# Nanobody designs against a Desulfobacteraceae pyrophosphokinase

The target is 2-amino-4-hydroxy-6-hydroxymethyldihydropteridine pyrophosphokinase from an unclassified Desulfobacteraceae bacterium, and the binder is a nanobody.

Target sequence: MTHTVYIAIGSNLGDKLSNCRKGIELLEKSGVSILACSHFYKTDPVDYADQDRFINAAVKAETDLSPLLLLKALKSIEKQAGRVETVRFGPRVLDMDIIFYDDLTMDEAGLTIPHPRMHKRGFVLTPICDIAPEFIHPVLTQTMTELLKQFDNDSPHEVSLYR

Starting design: QVQLQESGGGLVQPGGSLRLSCAASGRIFSVNVVSWFRQAPGKEREFVAVAFLYFGVTFYADSVQGRFTVSRDDAKNTVYLQMNSLKPEDTAVYYCAIHRSYRGRGPTSYWGQGTQVTVSS

Backbone model:
């Protein structure tokens, strides 16, 4: 009935921190209860030369929504936040992704859980380590801390604390 | 103690219309998300529609898009599913559910008992 979920949150347009905070607040209007929120981080633009810097965070939450309904909730929040109509890889007012849903593994049209690229993204791993350092990836069978160490050794990124 | 009851089901000819109601009894302090599901005999329960009430956004399954509409009467604490252009494939028991989050209590979902819709000549 109640499921533990981890959601990555980011913004690179407008008042980025305020956008992320609004997204977190709006989760509680969508049938999602926040358990923990990471610090906020910024990503250095060197690796994303055609975009502004992102502000990123992650949340641990609970919900009774199915994975599909949770995805629709996130899309509704993105729409409410005034998602700017852009080309692919353009600036984002708010971007929200399901990273984990309990220990579920699924890959159906439109939704893959765990998020298929989370382990290759310092801006996801760093904030998740704030709130779930010992959580074990259900497919890779490594903790968030171990995945972050692997990432830092292979592809150091300039992710630094923002708040 | 929130209890949900669907009503408005029945027998209808192909091409006809029905309006289902989902009425809540008891005290409801907030309603965030309302969903509709259906289950045909021998099949798994399937998604029909979900309304995110705070945002005013509704999503529909592809099989019902353009034919079904969710609406709400806040004064009566009732959500409706208007079903038009009904097909035999729409024959099922229809369930409503309310999904809410209340500060300090976590997420809670309430399911109705279901109402039968039969589309047949």
């Amino acid at each position: 009935m109640t499921h533990t979920v981890y959601i990555a949150i980011g913004s690179n347009l407008g008042d980025k921190l305020s956008n992320c905070r609004k997204g977190i607040e709006l989760l509680e209007k969508s049938g999602v209860s926040i358990l923990a929120c990471s610090h906020f981080y910024k990503t250095d633009p060197v690796d994303y030369a055609d975009q502004d810097r992102f502000i990123n965070a992650a949340v641990k939450a609970e919900t009774d929504l199915s994975p599909l309904l949770l995805l629709k909730a996130l899309k509704s929040i993105e729409k409410q936040a005034g998602r700017v109509e852009t080309v692919r890889f353009g600036p984002r007012v708010l971007d929200m992704d399901i990273i984990f849903y309990d220990d579920l593994t699924m890959d159906e049209a439109g939704l893959t859980i765990p998020h298929p690229r989370m382990h290759k993204r310092g801006f996801v791993l760093t904030p998740i380590c704030d709130i779930a350092p010992e959580f074990i990836h259900p497919v890779l069978t490594q903790t968030m801390t171990e995945l972050l160490k692997q990432f830092d050794n292979d592809s150091p990124h300039e992710v630094s604390l923002y708040r | 103690q929130v209890q949900l009851q669907e009503s408005g089901g029945g027998l209808v000819q192909p091409g006809g219309s029905l309006r289902l109601s989902c009425a809540a009894s008891g005290r409801i302090f907030s309603v965030n998300v309302v969903s509709w599901f259906r289950q045909a005999p021998g099949k798994e329960r399937e998604f029909v529609a979900v309304a995110f009430l705070y945002f005013g956004v509704t999503f529909y399954a592809d099989s019902v898009q353009g034919r079904f509409t969710v609406s709400r009467d806040d004064a009566k604490n009732t959500v409706y599913l208007q079903m038009n252009s009904l097909k035999p494939e729409d024959t099922a028991v229809y369930y409503c559910a309310i999904h809410r989050s209340y500060r300090g209590r976590g997420p809670t979902s309430y399911w109705g008992q279901g109402t039968q819709v039969t589309v047949s000549s």

The structures described here are computed, and the outcomes are too: each design is judged by the predicted quality of its interface, not by a measured affinity. Residues are numbered sequentially along each chain shown.

1. The first design carried p.Phe52Gln, a mutation in the second binding loop (CDR2) of the starting nanobody. Predicted affinity was far lower, and the starting design remained the incumbent. In that incumbent, the Phe52 ring lay against Lys72, Ala73 and Ser76 on a target helix. With Gln52 the model no longer placed the binder reliably, so no new contacts can be read. A likely reason is that glutamine, being polar and not aromatic, cannot replace the greasy surface of the ring.

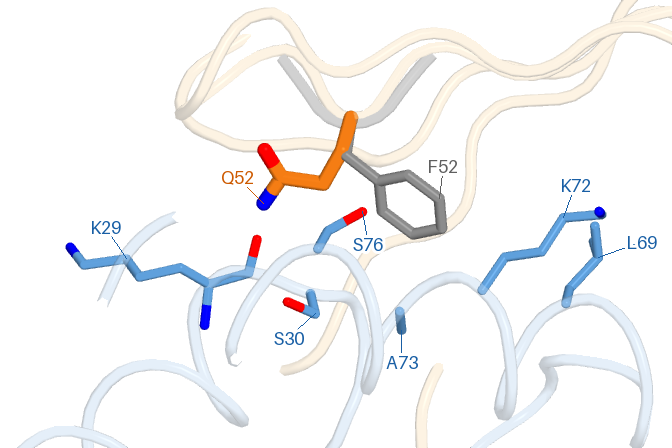
Close-up of p.Phe52Gln laid onto the earlier design's pose, with the old side chain in gray, the new one in orange, and target residues including Lys72, Ala73 and Ser76 in blue. Each close-up shows one of several predicted models, with close polar atoms joined by dashes; a bond that most other predictions lack is treated as absent in the text.

2. The same CDR2 position was changed again in the next design, this time by p.Phe52Thr. The mutation is predicted to weaken binding greatly, and the starting design stayed the incumbent. Phe52 had covered target residues Lys72, Ala73 and Ser76; Thr52 left the model without a dependable binding position. Threonine is much smaller than phenylalanine and has no ring, so it probably leaves much of that helix surface uncovered.

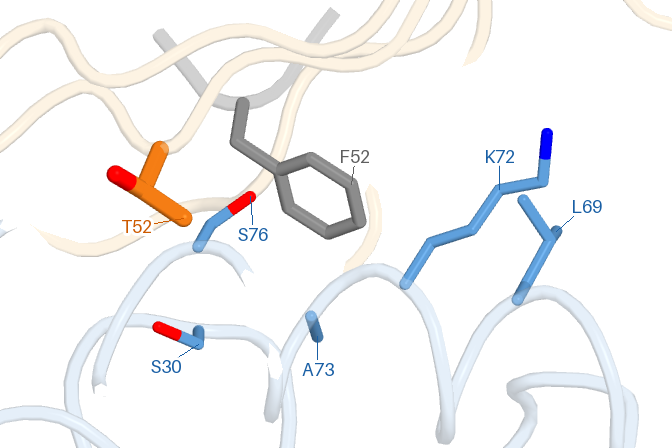
Close-up of p.Phe52Thr, with target residues including Lys72, Ala73 and Ser76.

3. This design combined p.Tyr54Arg + p.Arg100Lys + p.Thr108Tyr, one mutation in CDR2 and two in the third binding loop (CDR3). Predicted affinity was lower, and the incumbent was unchanged. Before the change, Tyr54 rested on the target's Leu26 and Lys29, while Arg100 and Thr108 made only marginal contact, with Gly31 and Asp64 respectively. The new complex was not modelled with enough certainty to show what replaced these contacts. One plausible contributor is Arg54, which would bring a positive charge towards the positively charged Lys29, but the three mutations were not separated.

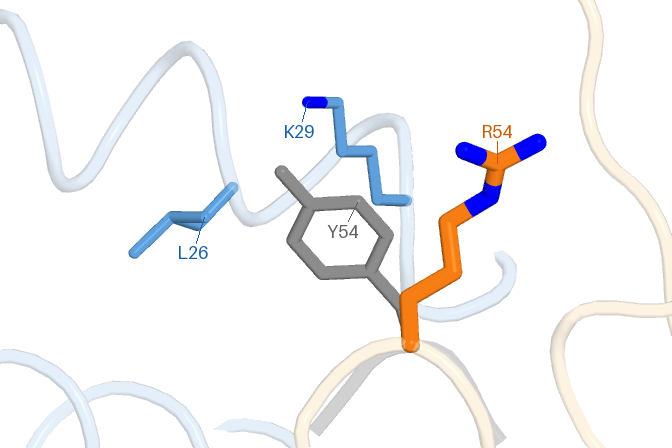
Close-up of p.Tyr54Arg, with target residues Leu26 and Lys29.

4. Position 52 in CDR2 was then given a proline, p.Phe52Pro, on the starting design. Predicted affinity fell a long way, so the incumbent was kept. The lost side chain was again the phenylalanine lying on target residues Lys72, Ala73 and Ser76, and again the model gave no trustworthy placement afterwards. Proline is nonpolar, unlike glutamine, but it is compact and lacks an aromatic ring. Across the three replacements, the shared loss is that broad aromatic surface, which may be what this patch requires.

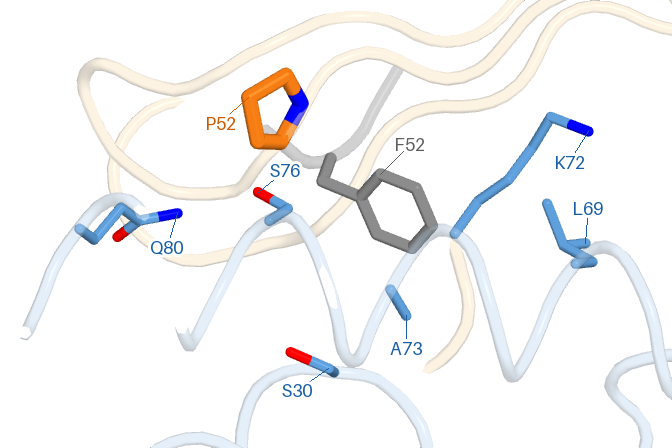
Close-up of p.Phe52Pro, with target residues including Lys72, Ala73 and Ser76.

5. The next design joined p.Asn32Arg + p.Ser101Lys + p.Gly106Asp, with the first mutation in CDR1 and the others in CDR3. Together they are predicted to weaken binding greatly, and the starting design was retained. Asn32 had touched the target's Lys29. Ser101 had nestled against Gly31 and Val32 and hydrogen-bonded to Ser33, and Gly106 had only grazed Ser33. None of the replacement contacts could be read with confidence. Arg32 would set like charges near each other at Lys29, which may have contributed, though the trial cannot say which mutation did the damage.

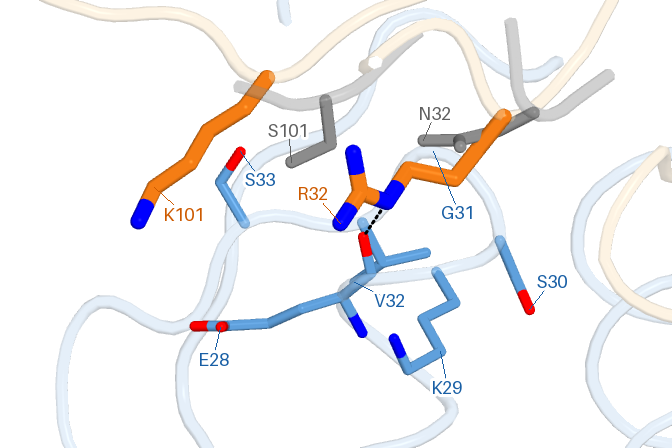
Close-up of p.Ser101Lys and p.Asn32Arg, with target residues including Lys29, Gly31, Val32 and Ser33.

6. Here p.Phe52Pro returned in company: p.Phe52Pro + p.Tyr54Gln + p.Ser109Ile, two mutations in CDR2 and one in CDR3. Predicted affinity was far lower, leaving the incumbent in place. The original Phe52 had covered Lys72, Ala73 and Ser76, Tyr54 had covered Leu26 and Lys29, and Ser109 had hydrogen-bonded to the target's Asp64 through both its side chain and its backbone. No reliable arrangement emerged for the new residues. Since p.Phe52Pro alone had already done badly, it probably accounts for part of the fall; the shares of the other two are unknown.

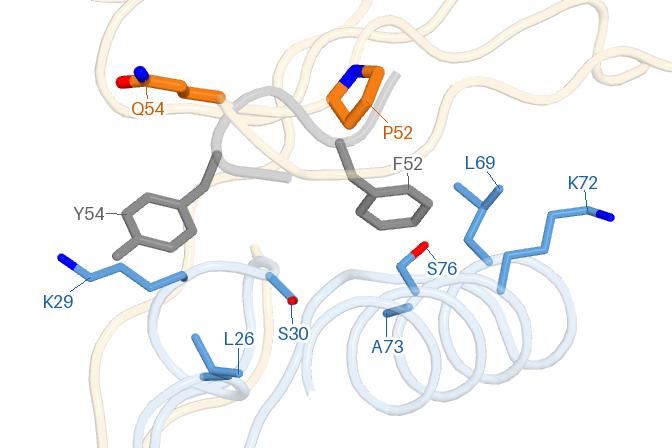
Close-up of p.Phe52Pro and p.Tyr54Gln laid onto the earlier design's pose, with target residues including Leu26, Lys29, Lys72 and Ala73.

7. This design brought together p.Phe55Leu + p.Arg100Lys + p.Ser109Thr, the first in CDR2 and the others in CDR3. Predicted affinity was far higher than the starting design's, and all three mutations were carried forward in a new incumbent. Leu55 kept contact with the target's Leu26 and Ile77 but gave up Ser76 and Gln80. Lys100 had no steady partner, and Thr109 kept a side-chain hydrogen bond to Asp64 without the former backbone one. Elsewhere, Phe52 moved off Lys72 and onto Ser30 and Leu65, the backbone of Tyr102 gained a hydrogen bond to Ser33, and His99 lost Leu65. The smaller Leu55 may have allowed a better overall fit, but no single mutation can be given the credit.

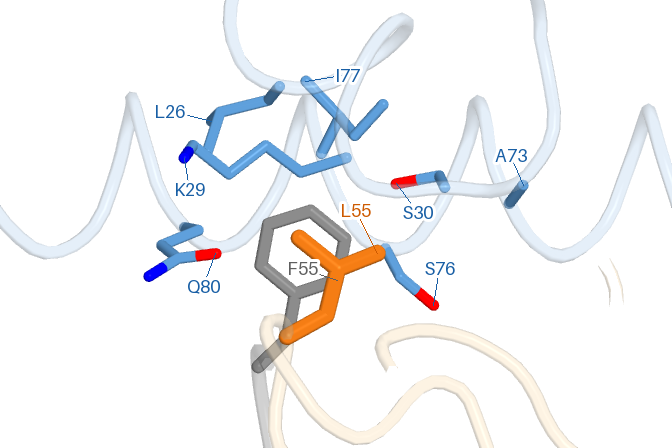
Close-up of p.Phe55Leu, with target residues including Leu26, Ser76, Ile77 and Gln80.

8. On the new incumbent, p.Leu55Tyr + p.Tyr102Trp + p.Pro107Ser changed one CDR2 residue and two in CDR3. The combination is predicted to weaken binding greatly and was not kept. Tyr55 actually reached more of the target than Leu55 had, touching Leu26, Ser76, Ile77 and Gln80 and hydrogen-bonding to Ser30 and Ser76. Trp102 preserved the backbone hydrogen bond to Ser33. Ser107, however, gave up the contacts Pro107 had made with Thr2 and Glu62, holding on to Thr63 and gaining hydrogen bonds to Asp64. Loss of the nonpolar proline surface is one possible cause, but the extra contacts at position 55 make the result hard to explain.

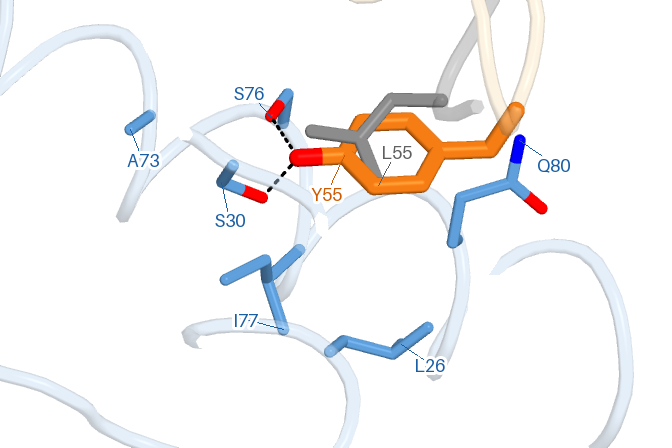
Close-up of p.Leu55Tyr, with target residues including Leu26, Ser30, Ser76, Ile77 and Gln80.

9. A single CDR1 mutation, p.Ile28Thr, made up the next design. Predicted affinity was higher, and Thr28 joined the incumbent. Neither the old isoleucine nor the new threonine had a steady contact with the target. The recorded differences lay in CDR3, where Gly104 formed a backbone-to-backbone hydrogen bond with the target's Ile34 and Pro107 lost its contact with Asp64. The contacts do not show how a change at position 28 led to this; an indirect effect on the binder's own shape is possible.

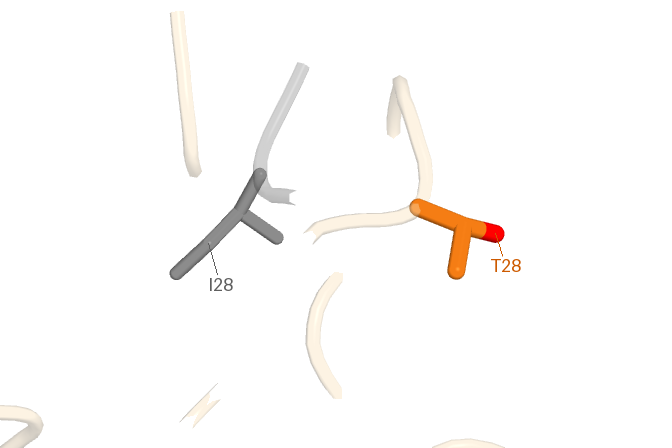
Close-up of p.Ile28Thr, with the old binder laid onto the new pose and no target residue close enough to be drawn.

10. Three loops were altered at once by p.Asn32Tyr + p.Phe59Glu + p.Thr109Lys, in CDR1, CDR2 and CDR3 respectively. The result was a far lower predicted affinity, and the incumbent stood. Asn32 had sat against Lys29, Phe59 against Lys72, and Thr109 had hydrogen-bonded to Asp64. The altered complex could not be positioned with confidence. Glu59 and Lys109 would each carry a charge opposite to that of a nearby target residue, yet this evidently did not rescue the design. Loss of the Phe59 ring may have mattered more, though the trial does not isolate it.

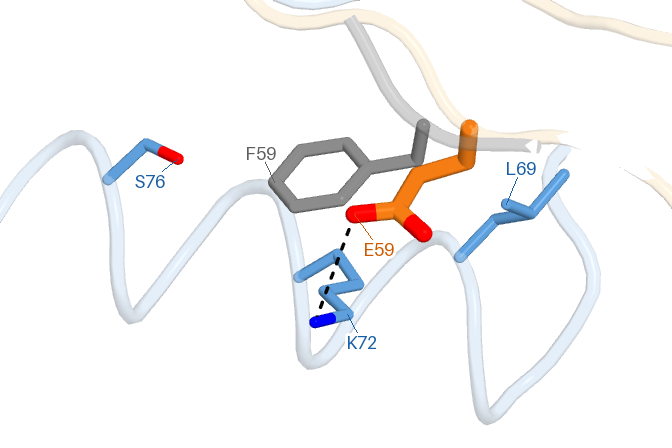
Close-up of p.Phe59Glu, with target residues Leu69, Lys72 and Ser76.

11. The next design held p.Val50Asn + p.Arg103Leu + p.Pro107Ser, one CDR2 mutation and two in CDR3. Predicted affinity dropped far below the incumbent's, and none of the three was kept. Asn50 still touched the target's Leu69, as Val50 had. Arg103 had formed a salt bridge with Glu28, whereas Leu103 only brushed that residue. Ser107 made light contact where Pro107 had sat firmly against Thr2, Glu62 and Thr63. New backbone hydrogen bonds from Gly106 to Ser33 and from Thr109 to Asp64 did not compensate. Losing the charge pairing with Glu28 is a reasonable partial explanation, since leucine is uncharged.

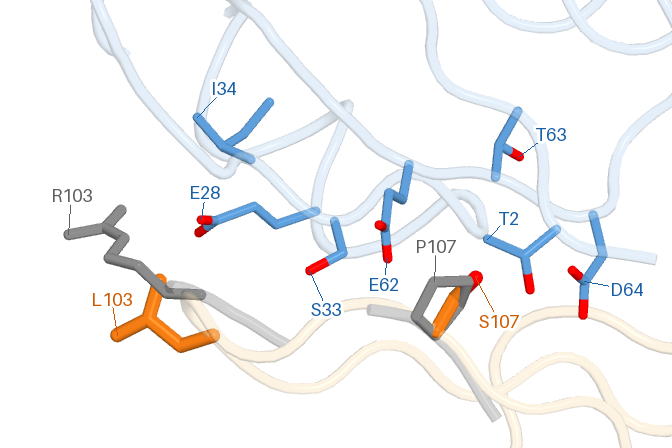
Close-up of p.Pro107Ser and p.Arg103Leu, with target residues including Thr2, Glu28, Glu62 and Thr63.

12. In CDR2, p.Leu53Val was tested alone. It is predicted to weaken binding, so Leu53 was retained. Neither side chain touched the target steadily, but contacts shifted around it. Phe52 lost Leu65, and the backbone hydrogen bonds from Gly104 to Ile34 and from Arg105 to Ser33 disappeared, while Pro107 and the backbone of Thr109 gained contact with Asp64. Valine is slightly smaller than leucine, so the mutation may have disturbed how the neighboring loops are supported.

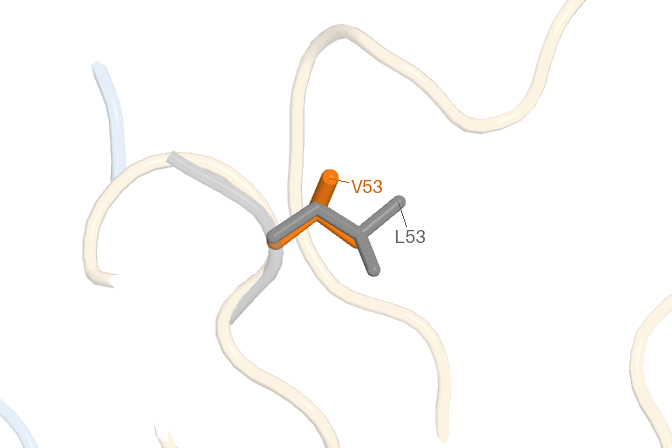
Close-up of p.Leu53Val, with no target residue close enough to be drawn.

13. The single mutation p.Gly106Ser lay in CDR3. Predicted affinity was higher than the incumbent's, and Ser106 was carried forward. Gly106 had made only glancing contact with the target's Ser33, Leu35 and Glu62; Ser106 formed a hydrogen bond to Glu62. In the same model, the Ser101 side chain gained a hydrogen bond to the backbone of Gly31 and Arg103 settled against Glu28, while Val50 lost most of its contact with Leu69. The likely benefit is that serine supplies a small polar group beside an acidic residue, something glycine has no side chain to do.

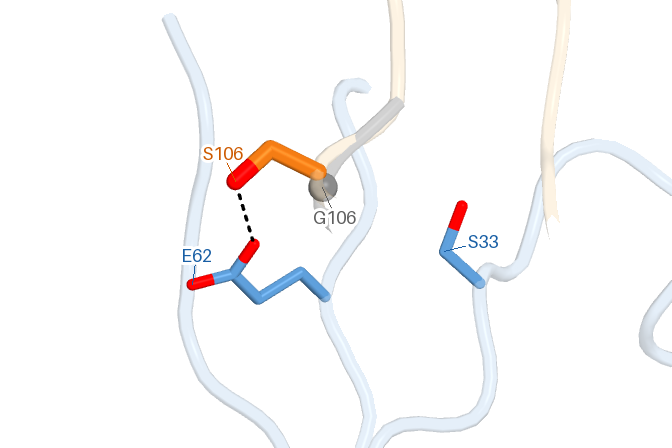
Close-up of p.Gly106Ser, with target residues Ser33 and Glu62.

14. Next came p.Arg105Lys, also in CDR3. Predicted affinity was essentially unchanged, and the incumbent kept its arginine. Both residues made the same contact, a backbone hydrogen bond to the target's Ser33. Because the backbone makes this bond, exchanging one positively charged side chain for another would be expected to matter little.

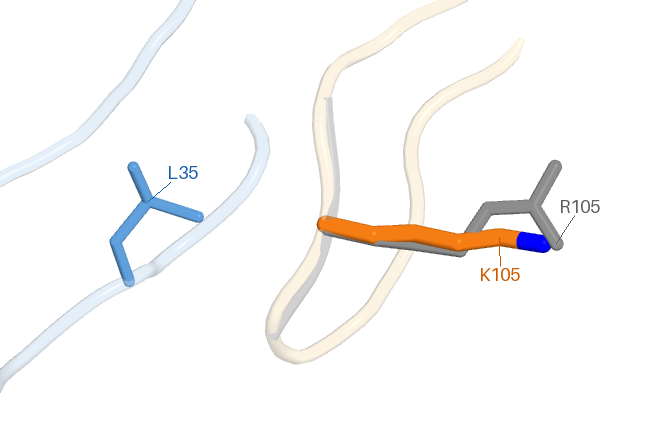
Close-up of p.Arg105Lys, with target residue Leu35.

15. CDR2 position 59 was revisited with p.Phe59Asp, this time without companions. Predicted affinity was lower, and Phe59 remained. Phenylalanine and aspartate both lay against the target's Lys72, so the recorded contact alone does not explain the fall. Aspartate offers a charge opposite to lysine's but much less surface than an aromatic ring, and the trade appears unfavorable here.

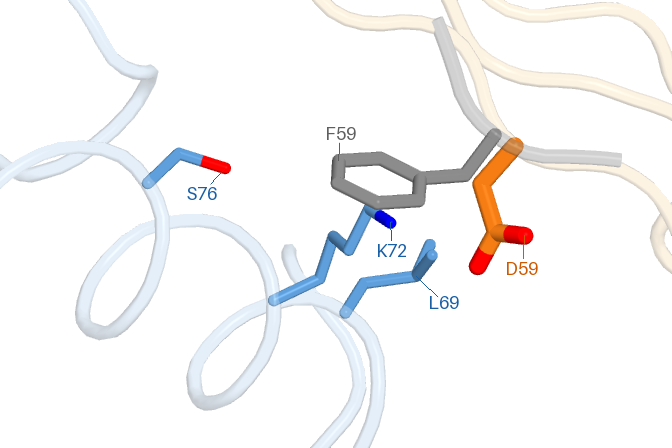
Close-up of p.Phe59Asp, with target residues Leu69, Lys72 and Ser76.

16. Three CDR2 mutations, p.Val50Asp + p.Tyr54Lys + p.Gly56Leu, formed the next design. They are predicted to weaken binding greatly, and the incumbent was left as it was. Asp50 gained contact with Leu69 and a salt bridge with Lys72. Lys54 stayed against Lys29 but lost Leu26, and position 56 had no steady target contact either way. Phe47, in the framework, also lost Leu69, Arg103 lost its packing against Glu28, and the Gly104 hydrogen bond to Ile34 vanished. Putting Lys54 beside Lys29 places like charges together, which may have outweighed the new salt bridge.

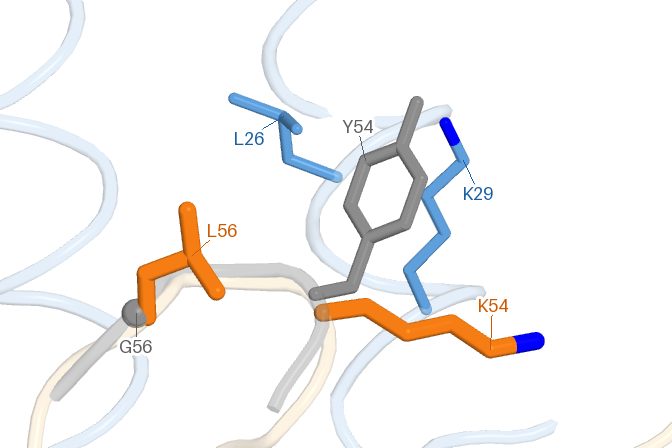
Close-up of p.Tyr54Lys and p.Gly56Leu, with target residues Leu26 and Lys29.

17. The CDR3 mutation p.Pro107Arg was made on its own. Predicted affinity was far lower, and Pro107 was kept. The proline had lain against the target's Thr2, Ser33, Glu62 and Thr63, but Arg107 found no steady contact. Leu55 also lost Leu26, and Ser101 lost Gly31 and Val32. Arginine is much larger than proline and probably does not fit the same space, even with acidic target residues nearby.

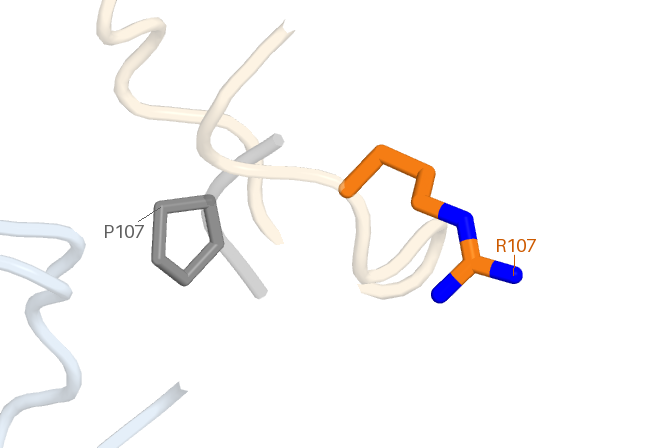
Close-up of p.Pro107Arg, with the old binder laid onto the new pose and no target residue close enough to be drawn.

The best design overall was the incumbent set by p.Gly106Ser. It carries p.Ile28Thr, p.Phe55Leu, p.Arg100Lys, p.Gly106Ser and p.Ser109Thr relative to the start, and its predicted affinity is far higher.

Final design: QVQLQESGGGLVQPGGSLRLSCAASGRTFSVNVVSWFRQAPGKEREFVAVAFLYLGVTFYADSVQGRFTVSRDDAKNTVYLQMNSLKPEDTAVYYCAIHKSYRGRSPTTYWGQGTQVTVSS

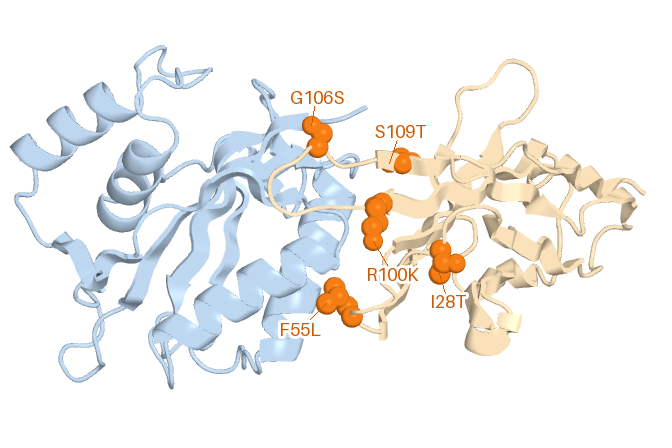
The whole final complex, with the target in pale blue, the binder in pale orange, and the side chains that differ from the start shown as orange spheres.

What the predictions favor is a binder with an aromatic and nonpolar CDR2 and a compact, partly polar CDR3. Phe52 is the clearest requirement: glutamine, threonine and proline each failed there alone. Phe59 should also stay aromatic, since aspartate alone was worse and glutamate failed in a combination. Tyr54 covers Leu26 and Lys29, and arginine, glutamine and lysine all appeared in losing combinations; positive charge beside Lys29 looks unwise, though this was never tested alone. Leucine at 55 belonged to a successful trio, so it is favored without being proven. Leu53 is worth keeping despite having no steady target contact.

In CDR3, Pro107 should be kept: arginine alone was far worse, and serine occurred only in losing combinations. Ser106 suits the site beside Glu62, while a positive charge at 103 can pair with Glu28, a role supported only by a combined trial. A small hydroxyl residue at 109 can hydrogen-bond to Asp64; isoleucine and lysine there came only in losing groups. Position 105 tolerates arginine or lysine, as its contact comes from the backbone. The broader caution is that added contacts, or an opposite charge, did not reliably make up for a lost side chain of the right shape.